# A nanobody interface with a Fusobacterium H-type lectin

The target is an H-type lectin domain-containing protein from Fusobacterium mortiferum, or possibly one domain of it: LGIEIKIGRLENITNAKTGKLIFSSPFIKKNIVVLTSQSLRTEKASNIDNILQVTNVTSTYFTYYSQDVGGVSGTMSFDWIAIGI

The starting binder is a nanobody: QVQLQESGGGLVQAGGSLRLSCAASGRTSSLYLMGWFRQAPGKEREFVAAVLLSGGSPYYADSVKGRFTISRDNAKNTVFLQMNSLKPEDTAVYYCAGGSSSVLTVGTDQYPYWGKGTQVTVSS

This is the structural model for those sequences.
């Protein structure tokens, strides 16, 4: 069974705004799942005060939204994987 | 610091063409993403087109697909926007923008570097 996998990372995104990430090439498969993992890639612990949602997925892009719910602003960054089935 | 300077704007009749240039200077070694945005009076700045300097296909806003082409001259640290079949609604200040993202994105938050803008006016 063939699957399509695309991966990447986005750093320092703006809270409380919808962002859009463009895949390096369109998916041929129609069922696309995007998974994210928030990570600052540092050993230093910091507040876990952002919630990230993938809000829409198409064959060419996905959109995302980050909400700062903790108070002290910081940077929000995430790794992502998109899987077409 | 990265400095971006646009050129090539002006007045053109509907149906005409213009070619914008954006020269990057300064500390360009971390510049991986370049694109064009535009802002008409009373409107928010909107994405037009972008490329990754590492390669890959450009991405265009739906409103300009098929009419505009973004390209790059790596040797000159210059990005171009060829604008064909211009319409009055293309009238705006056009801004060159740059960032260090390795992924193509349309949000202004991913473009920390901006030019001063060049006016494009399309008359009917």
């Amino acid at each position: 069974l063939g699957i399509e996998i695309k991966i990447g990372r986005l750093e320092n995104i703006t809270n409380a705004k919808t962002g859009k990430l463009i895949f390096s090439s369109p998916f041929i498969k129609k069922n696309i799942v995007v998974l994210t993992s928030q990570s600052l890639r540092t050993e230093k612990a910091s507040n876990i005060d952002n919630i990230l949602q993938v809000t829409n997925v198409t064959s060419t892009y996905f959109t995302y939204y980050s909400q700062d719910v903790g108070g002290v602003s910081g940077t929000m960054s995430f790794d992502w994987i998109a899987i077409g089935i | 610091q990265v400095q971006l300077q646009e050129s090539g704007g002006g007045l053109v009749q509907a149906g005409g063409s213009l070619r914008l240039s954006c020269a990057a200077s300064g500390r360009t070694s971390s510049l991986y993403l370049m694109g064009w945005f535009r802002q008409a009076p009373g409107k928010e700045r909107e994405f037009v087109a972008a490329v990754l300097l590492s390669g890959g296909s450009p991405y265009y806003a739906d409103s300009v697909k098929g009419r505009f082409t973004i390209s790059r001259d790596n040797a000159k640290n210059t990005v171009f926007l060829q604008m064909n079949s211009l319409k009055p609604e293309d009238t705006a200040v056009y801004y060159c923008a740059g960032g260090s993202s390795s992924v193509l994105t349309v949000g202004t938050d991913q473009y920390p570097y901006w030019g001063k803008g060049t006016q494009v006016t399309v008359s009917s």

The site lies mainly on target strands R9 to T14 and G19 to I22. The binder meets it through CDR3, with Y59 contributing from CDR2. Residues are numbered sequentially along each chain, without an antibody numbering scheme.

All structures and binding effects here are computed; none is measured. Each candidate edits the incumbent, the best binder so far, and is compared with it.

## The contacts around target I22 and T14

Binder V106, in CDR3, rests against target K20 and I22. Rate V106K: does it help, hurt or make no difference?

Prediction: It hurts. The candidate has no reliable placement on the target, and the edit is dropped. A lysine beside target K20 may bring like charges together while sacrificing a compact nonpolar contact.

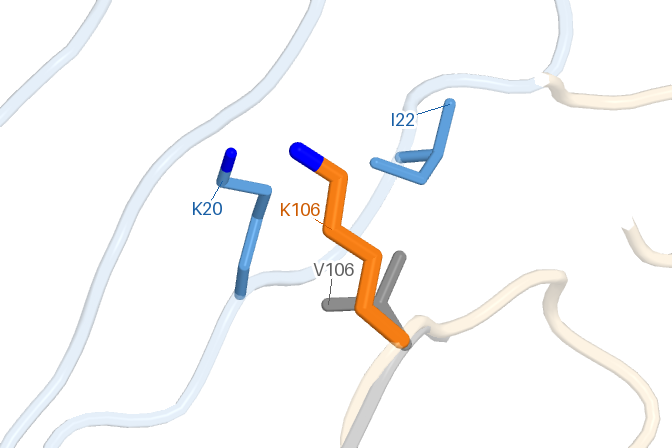
V106K laid onto the incumbent's pose, with the old side chain gray, the new one orange, and target K20 and I22 blue. Here and below, any dashes link polar atoms that lie close in one sampled model; the text counts only contacts that most of the models share.

Binder D109, in CDR3, lies against target T14 and hydrogen-bonds to its backbone and side chain. Does D109W make a better or a worse binder?

Prediction: A worse binder, so D109 stays. The new contacts are uncertain, but a bulky indole probably cannot reproduce the hydrogen bonds of a small carboxylate.

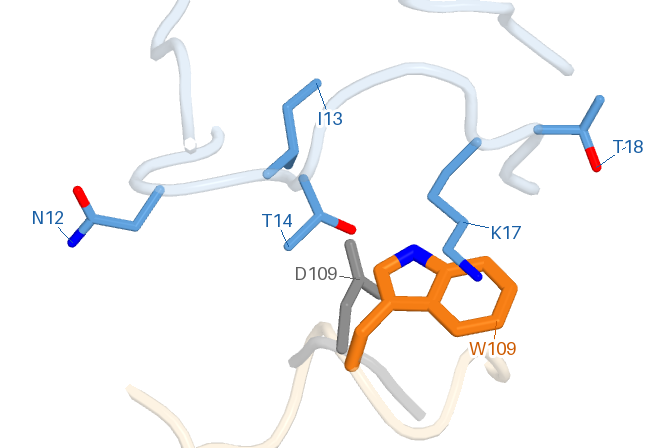
D109W with target N12, I13, T14, K17 and T18.

Binder Y59 leans on target I22. Does Y59L tend to improve or spoil binding?

Prediction: It tends to spoil it, and tyrosine remains. No dependable pose emerges. Leucine is also hydrophobic, so the loss suggests that the ring's reach or flat shape matters.

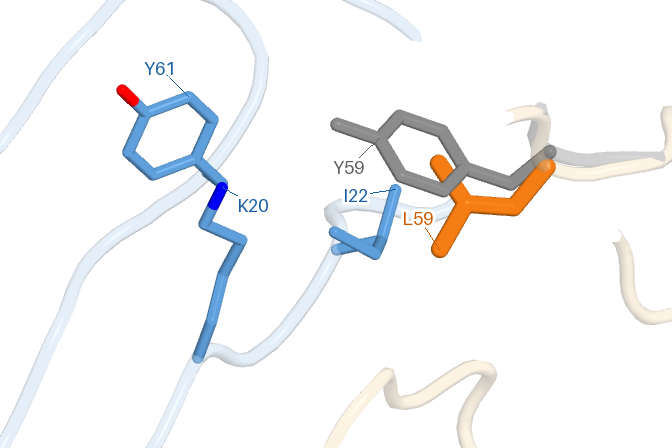
Y59L laid onto the incumbent's pose, near target K20, I22 and Y61.

Binder L104, in CDR3, touches target I22, and their backbones are hydrogen-bonded. With L104F, is binding increased, decreased or unchanged?

Prediction: Decreased. The candidate cannot be placed with confidence, and the starting design stands. A phenyl ring may be too bulky where the backbones approach so closely.

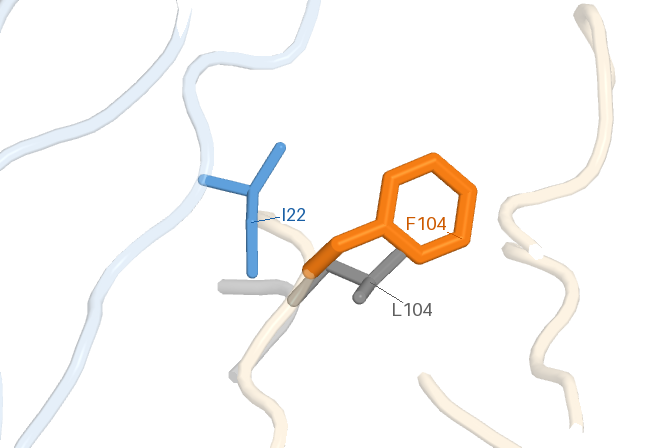
L104F beside target I22.

## Along the target strand and around it

Binder L104 has those same contacts with target I22, while G107, also in CDR3, has no steady partner. Is binding preserved in L104I/G107N?

Prediction: Preserved and improved, and both edits enter the incumbent. I104 keeps leucine's contacts. N107 hydrogen-bonds to the backbone of target T18 and K20 and lies against G19. Elsewhere, binder D109 gains contact with target I13, and binder V106 loses target I22. The new hydrogen bonds are a plausible cause, as is isoleucine's preference for an extended backbone, but the pair does not separate them.

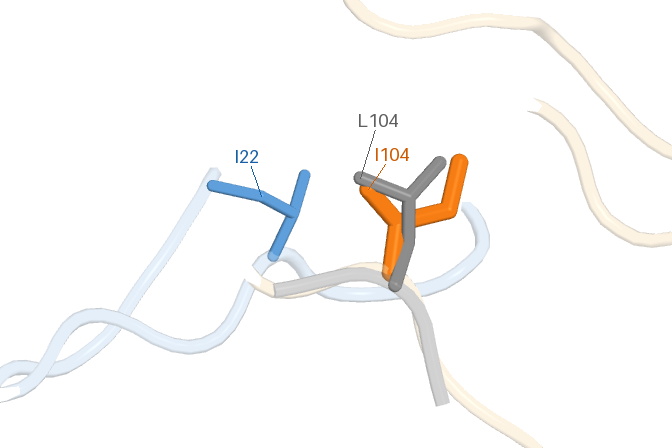
L104I beside target I22.

Binder I104 holds target I22 through backbone and side chain, while binder D109 touches target I13 and T14 and hydrogen-bonds to the latter. Rate I104L/D109N: helpful, harmful or neutral?

Prediction: Very harmful, and neither edit is kept. There is no trustworthy pose to inspect. Asparagine has roughly aspartate's shape without its charge, so the carboxylate may matter, although the return to leucine could share the blame.

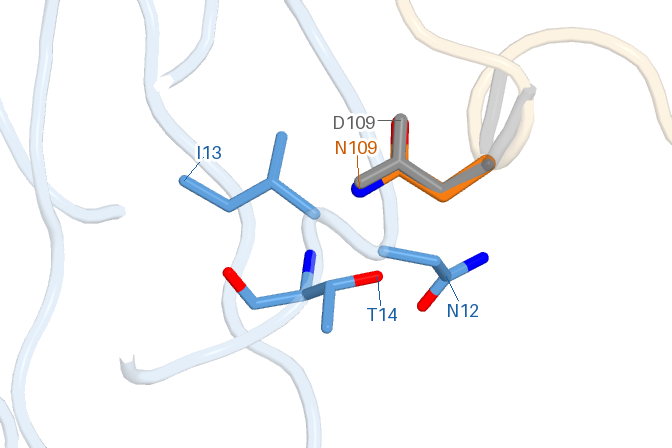
D109N laid onto the incumbent's pose, near target N12, I13 and T14.

In CDR3, binder S102 has no lasting target contact, and binder T105 hydrogen-bonds to the backbone of target K20. Does S102D/T105V give a better or a worse binder?

Prediction: A better binder, which becomes the incumbent. D102 still has no steady partner. V105 gives up the hydrogen bond and nestles against target L10 and L21, while binder Q110 stops resting on L10. Replacing a hydroxyl with a methyl probably suits these leucines, though a contribution from D102 cannot be excluded.

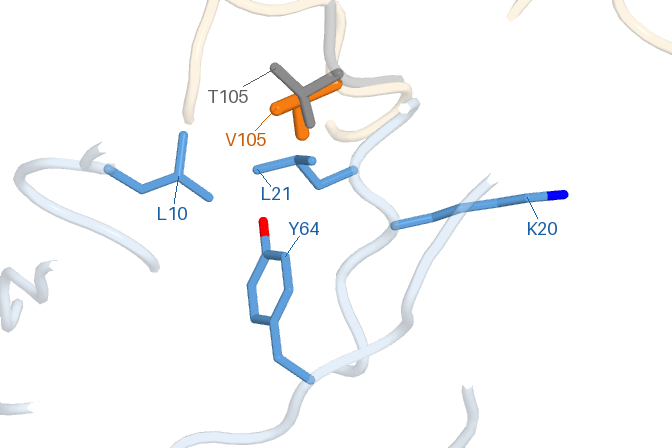
T105V among target L10, K20, L21 and Y64.

Neither binder M34, in CDR1, nor S54, in CDR2, touches the target consistently. Does M34V/S54R tend to improve or spoil binding?

Prediction: It seems to do neither, and the incumbent stays. V34 and R54 also make no steady target contact, which probably explains why so little changes.

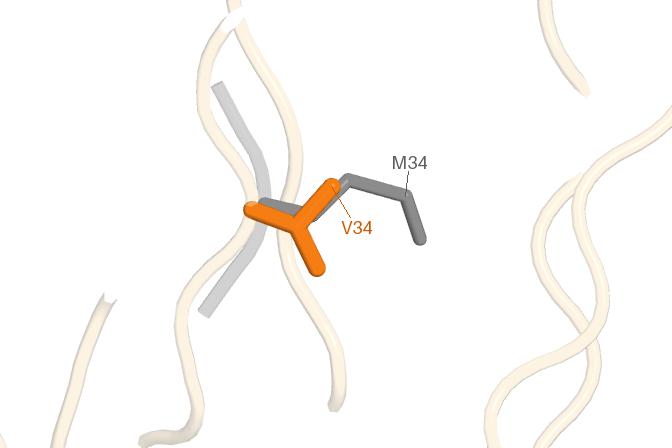
M34V, with no target residue close enough to be drawn.

In the incumbent, binder Y59 touches target I22 and hydrogen-bonds to target K20. Binder V106 lies against K20 and pairs with its backbone. Is binding increased, decreased or unchanged by Y59L/V106L?

Prediction: Greatly decreased, so both edits are discarded. L59 still reaches target I22 but loses the hydrogen bond. L106 keeps the backbone pairing, while its side chain shifts from target K20 to I22. Y59L is unfavorable alone in the starting design and likely contributes here; the share due to V106L is unknown.

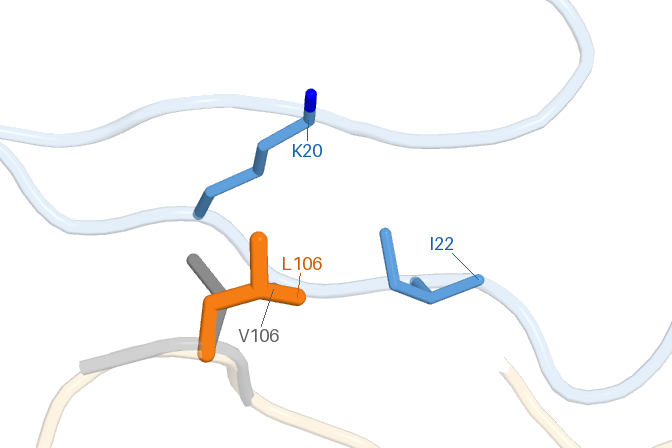
V106L beside target K20 and I22.

## The patch at target L10 and L21

Binder S101, in CDR3, only grazes target L10, while binder V105 sits against target L10 and L21. Is binding preserved in S101F/V105T?

Prediction: No, it is sharply reduced, and the incumbent holds. F101 settles against target E11, and T105 merely brushes target L10 and K20, although binder Q110 regains L10. Returning a hydroxyl to this hydrophobic patch is a likely cost, and the phenyl ring may also fit poorly.

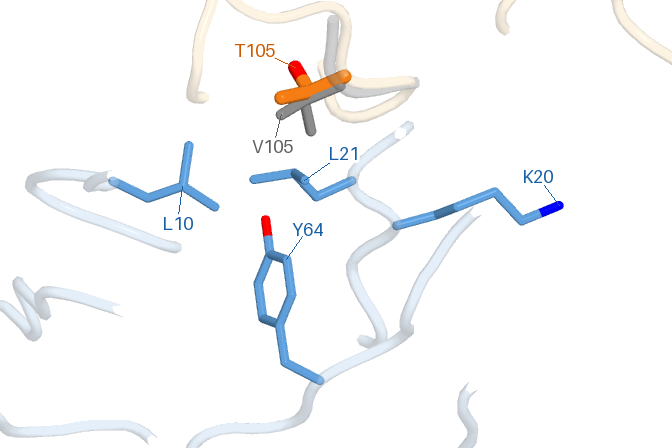
V105T among target L10, K20, L21 and Y64.

Binder V103, in CDR3, contacts target L21, and binder I104 touches target I22 and pairs with its backbone. Rate V103T/I104L: does it help, hurt or change nothing?

Prediction: It hurts, and neither edit is retained. Both new residues keep the old partners, so the contacts do not explain the loss. A polar group beside target L21, or the loss of branching next to the backbone at binder 104, could be responsible.

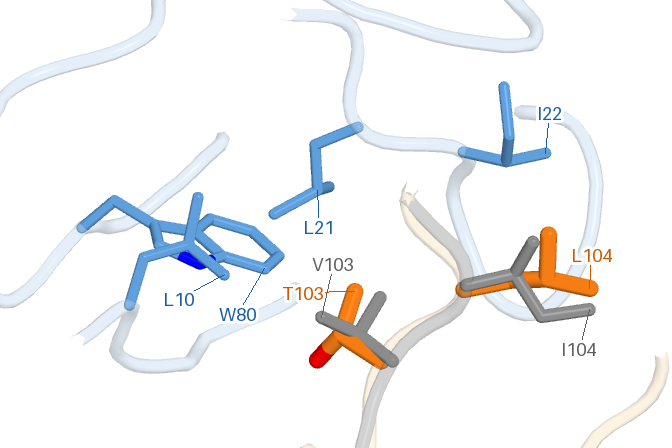
V103T/I104L with target L10, L21, I22 and W80.

Binder S101 still makes only glancing contact with target L10. Does S101L produce a better or a worse binder?

Prediction: A better binder, and the edit is carried forward. L101 rests against target L10. Binder L52, in CDR2, gains contact with target S24, while binder V105 loses L10 and binder D109 keeps only its hydrogen bonds to target T14. Leucine probably covers hydrophobic surface that serine is too short and polar to use.

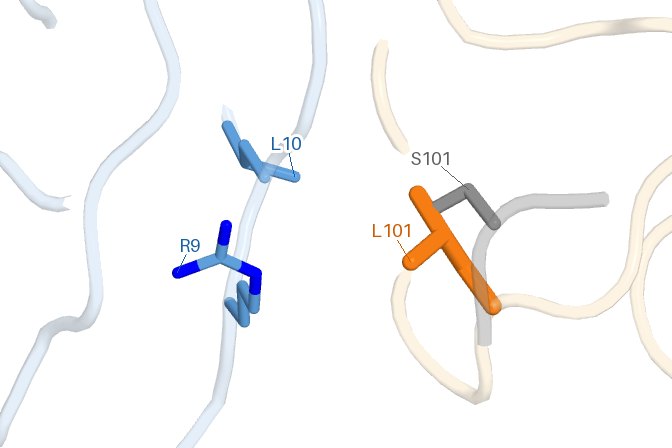
S101L beside target R9 and L10.

Binder L101 now lies against target L10. Does L101Q tend to improve or spoil binding?

Prediction: It spoils it badly, so leucine stays. Q101 still touches target L10 and adds a hydrogen bond to the backbone of target E11. Binder V105 and D109 regain their packing against target L10 and T14, respectively. However, a salt bridge from binder framework residue E44 to target K17 disappears, as do the contacts of binder L52 with target S24 and binder N107 with target G19. The extra hydrogen bond apparently cannot repay those losses and the cost of an amide on a nonpolar surface.

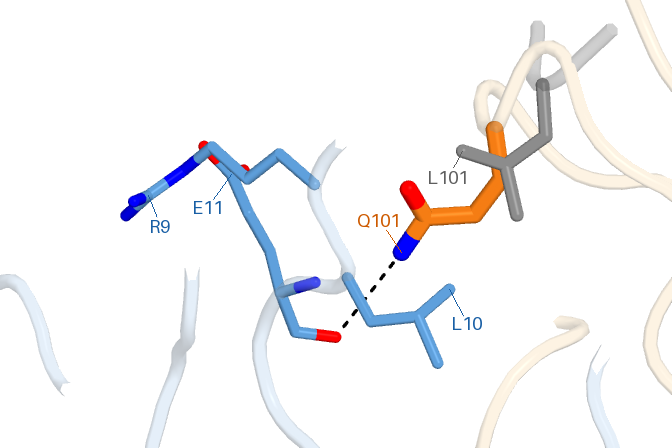
L101Q with target R9, L10 and E11.

## The far end of CDR3 and the CDR2 flank

Binder D109 touches target I13 and hydrogen-bonds to T14. Binder Q110, again touching target L10 in this incumbent, hydrogen-bonds to the backbone of target E11. Is binding increased, decreased or unchanged by D109Y/Q110W?

Prediction: Greatly decreased, and the pair is rejected. The candidate finds no convincing placement. Two large aromatics probably crowd this region and disrupt its hydrogen bonds, in keeping with D109W, though the effect of Q110W alone is unknown.

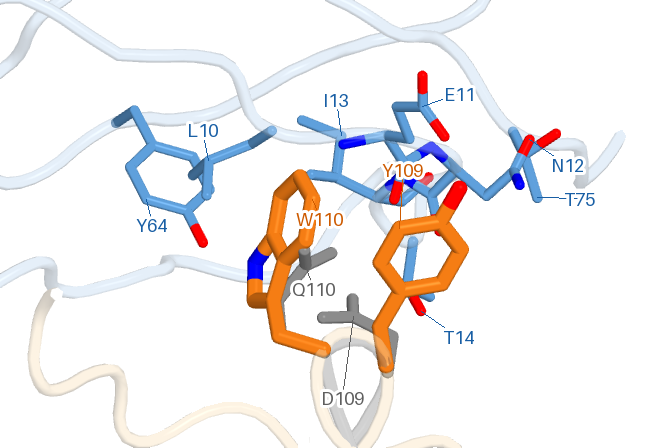
D109Y/Q110W laid onto the incumbent's pose, with target L10 through T14, Y64 and T75.

Binder Y59 and I104 both touch target I22. The first also hydrogen-bonds to target K20, and the second to the I22 backbone. Is binding preserved in Y59W/I104V?

Prediction: Yes, essentially preserved, though the incumbent is not replaced. W59 loses the hydrogen bond but spreads across target I22, T60 and Y61, and V104 retains isoleucine's contacts. An aromatic ring at 59 and a beta-branched residue at 104 seem sufficient, although opposing effects could be cancelling.

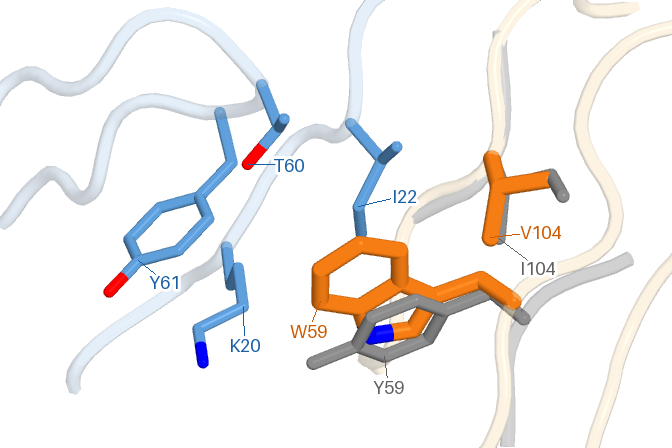
Y59W/I104V with target K20, I22, T60 and Y61.

Binder L52 touches target S24, while binder Y59 engages target K20 and I22. Rate L52P/Y59K: helpful, harmful or neutral?

Prediction: Very harmful, so both edits are dropped. The pose is too uncertain to assign contacts. Proline may distort CDR2, while lysine removes the ring and brings positive charge near target K20; either could account for the loss.

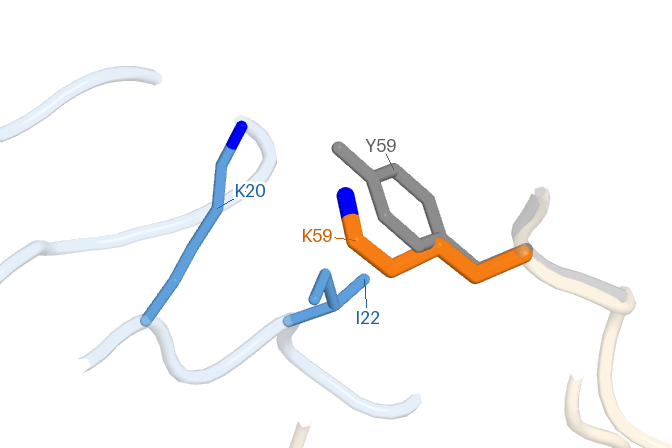
Y59K laid onto the incumbent's pose, near target K20 and I22.

Binder N107 lies against target G19 and hydrogen-bonds to the backbone of target T18 and K20. Does N107F make a better or a worse binder?

Prediction: A far worse binder, and asparagine remains. No reliable arrangement of the complex emerges. Phenylalanine's side chain cannot make those hydrogen bonds and is probably too large to sit so near the target backbone.

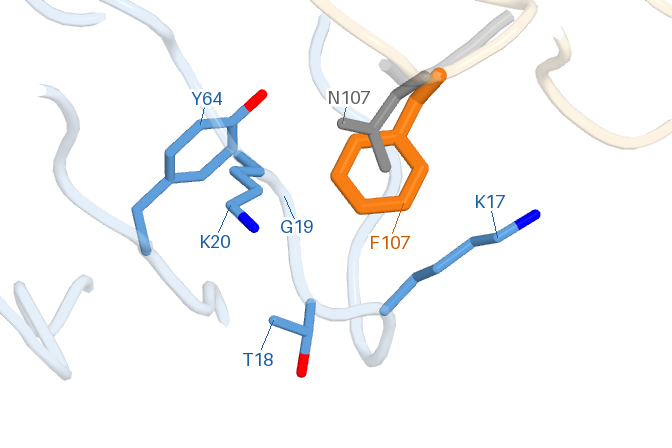
N107F laid onto the incumbent's pose, with target K17 through K20 and Y64.

## The whole interface

The best design overall carries S101L/S102D/L104I/T105V/G107N. Its interface is modelled with confidence, and it is predicted to bind far better than the starting design.

Its sequence is: QVQLQESGGGLVQAGGSLRLSCAASGRTSSLYLMGWFRQAPGKEREFVAAVLLSGGSPYYADSVKGRFTISRDNAKNTVFLQMNSLKPEDTAVYYCAGGSLDVIVVNTDQYPYWGKGTQVTVSS

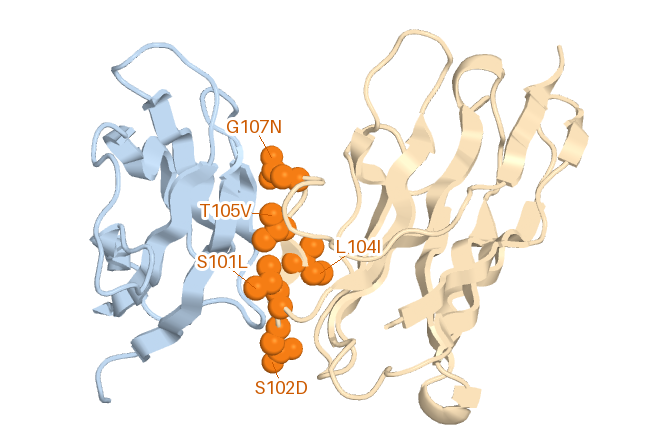
The final complex, with the target pale blue, the binder pale orange, and side chains that differ from the start as orange spheres.

The predictions favor a CDR3 that runs along the target strand, pairing the backbones of binder 104 and 106 with target I22 and K20. Moderately sized aliphatic side chains suit this stretch: leucine at 101 against target L10, valines at 103 and 105 against target L21, isoleucine or perhaps valine at 104, and valine at 106.

Farther along, they favor polar side chains, with binder N107 bonding to the backbone of target T18 and K20, binder D109 to target T14, and binder Q110 to the backbone of target E11. Binder 59 is best kept aromatic against target I22. Binder L52 and E44 add outlying contacts with target S24 and K17, though their separate worth is untested.

The predictions disfavor large aromatics at binder 104, 107 and 109, lysine near target K20, and polar replacements facing target L10 and L21, even ones that offer a hydrogen bond. The preferences at binder 103, 105 and 110 rest on paired edits and are less certain.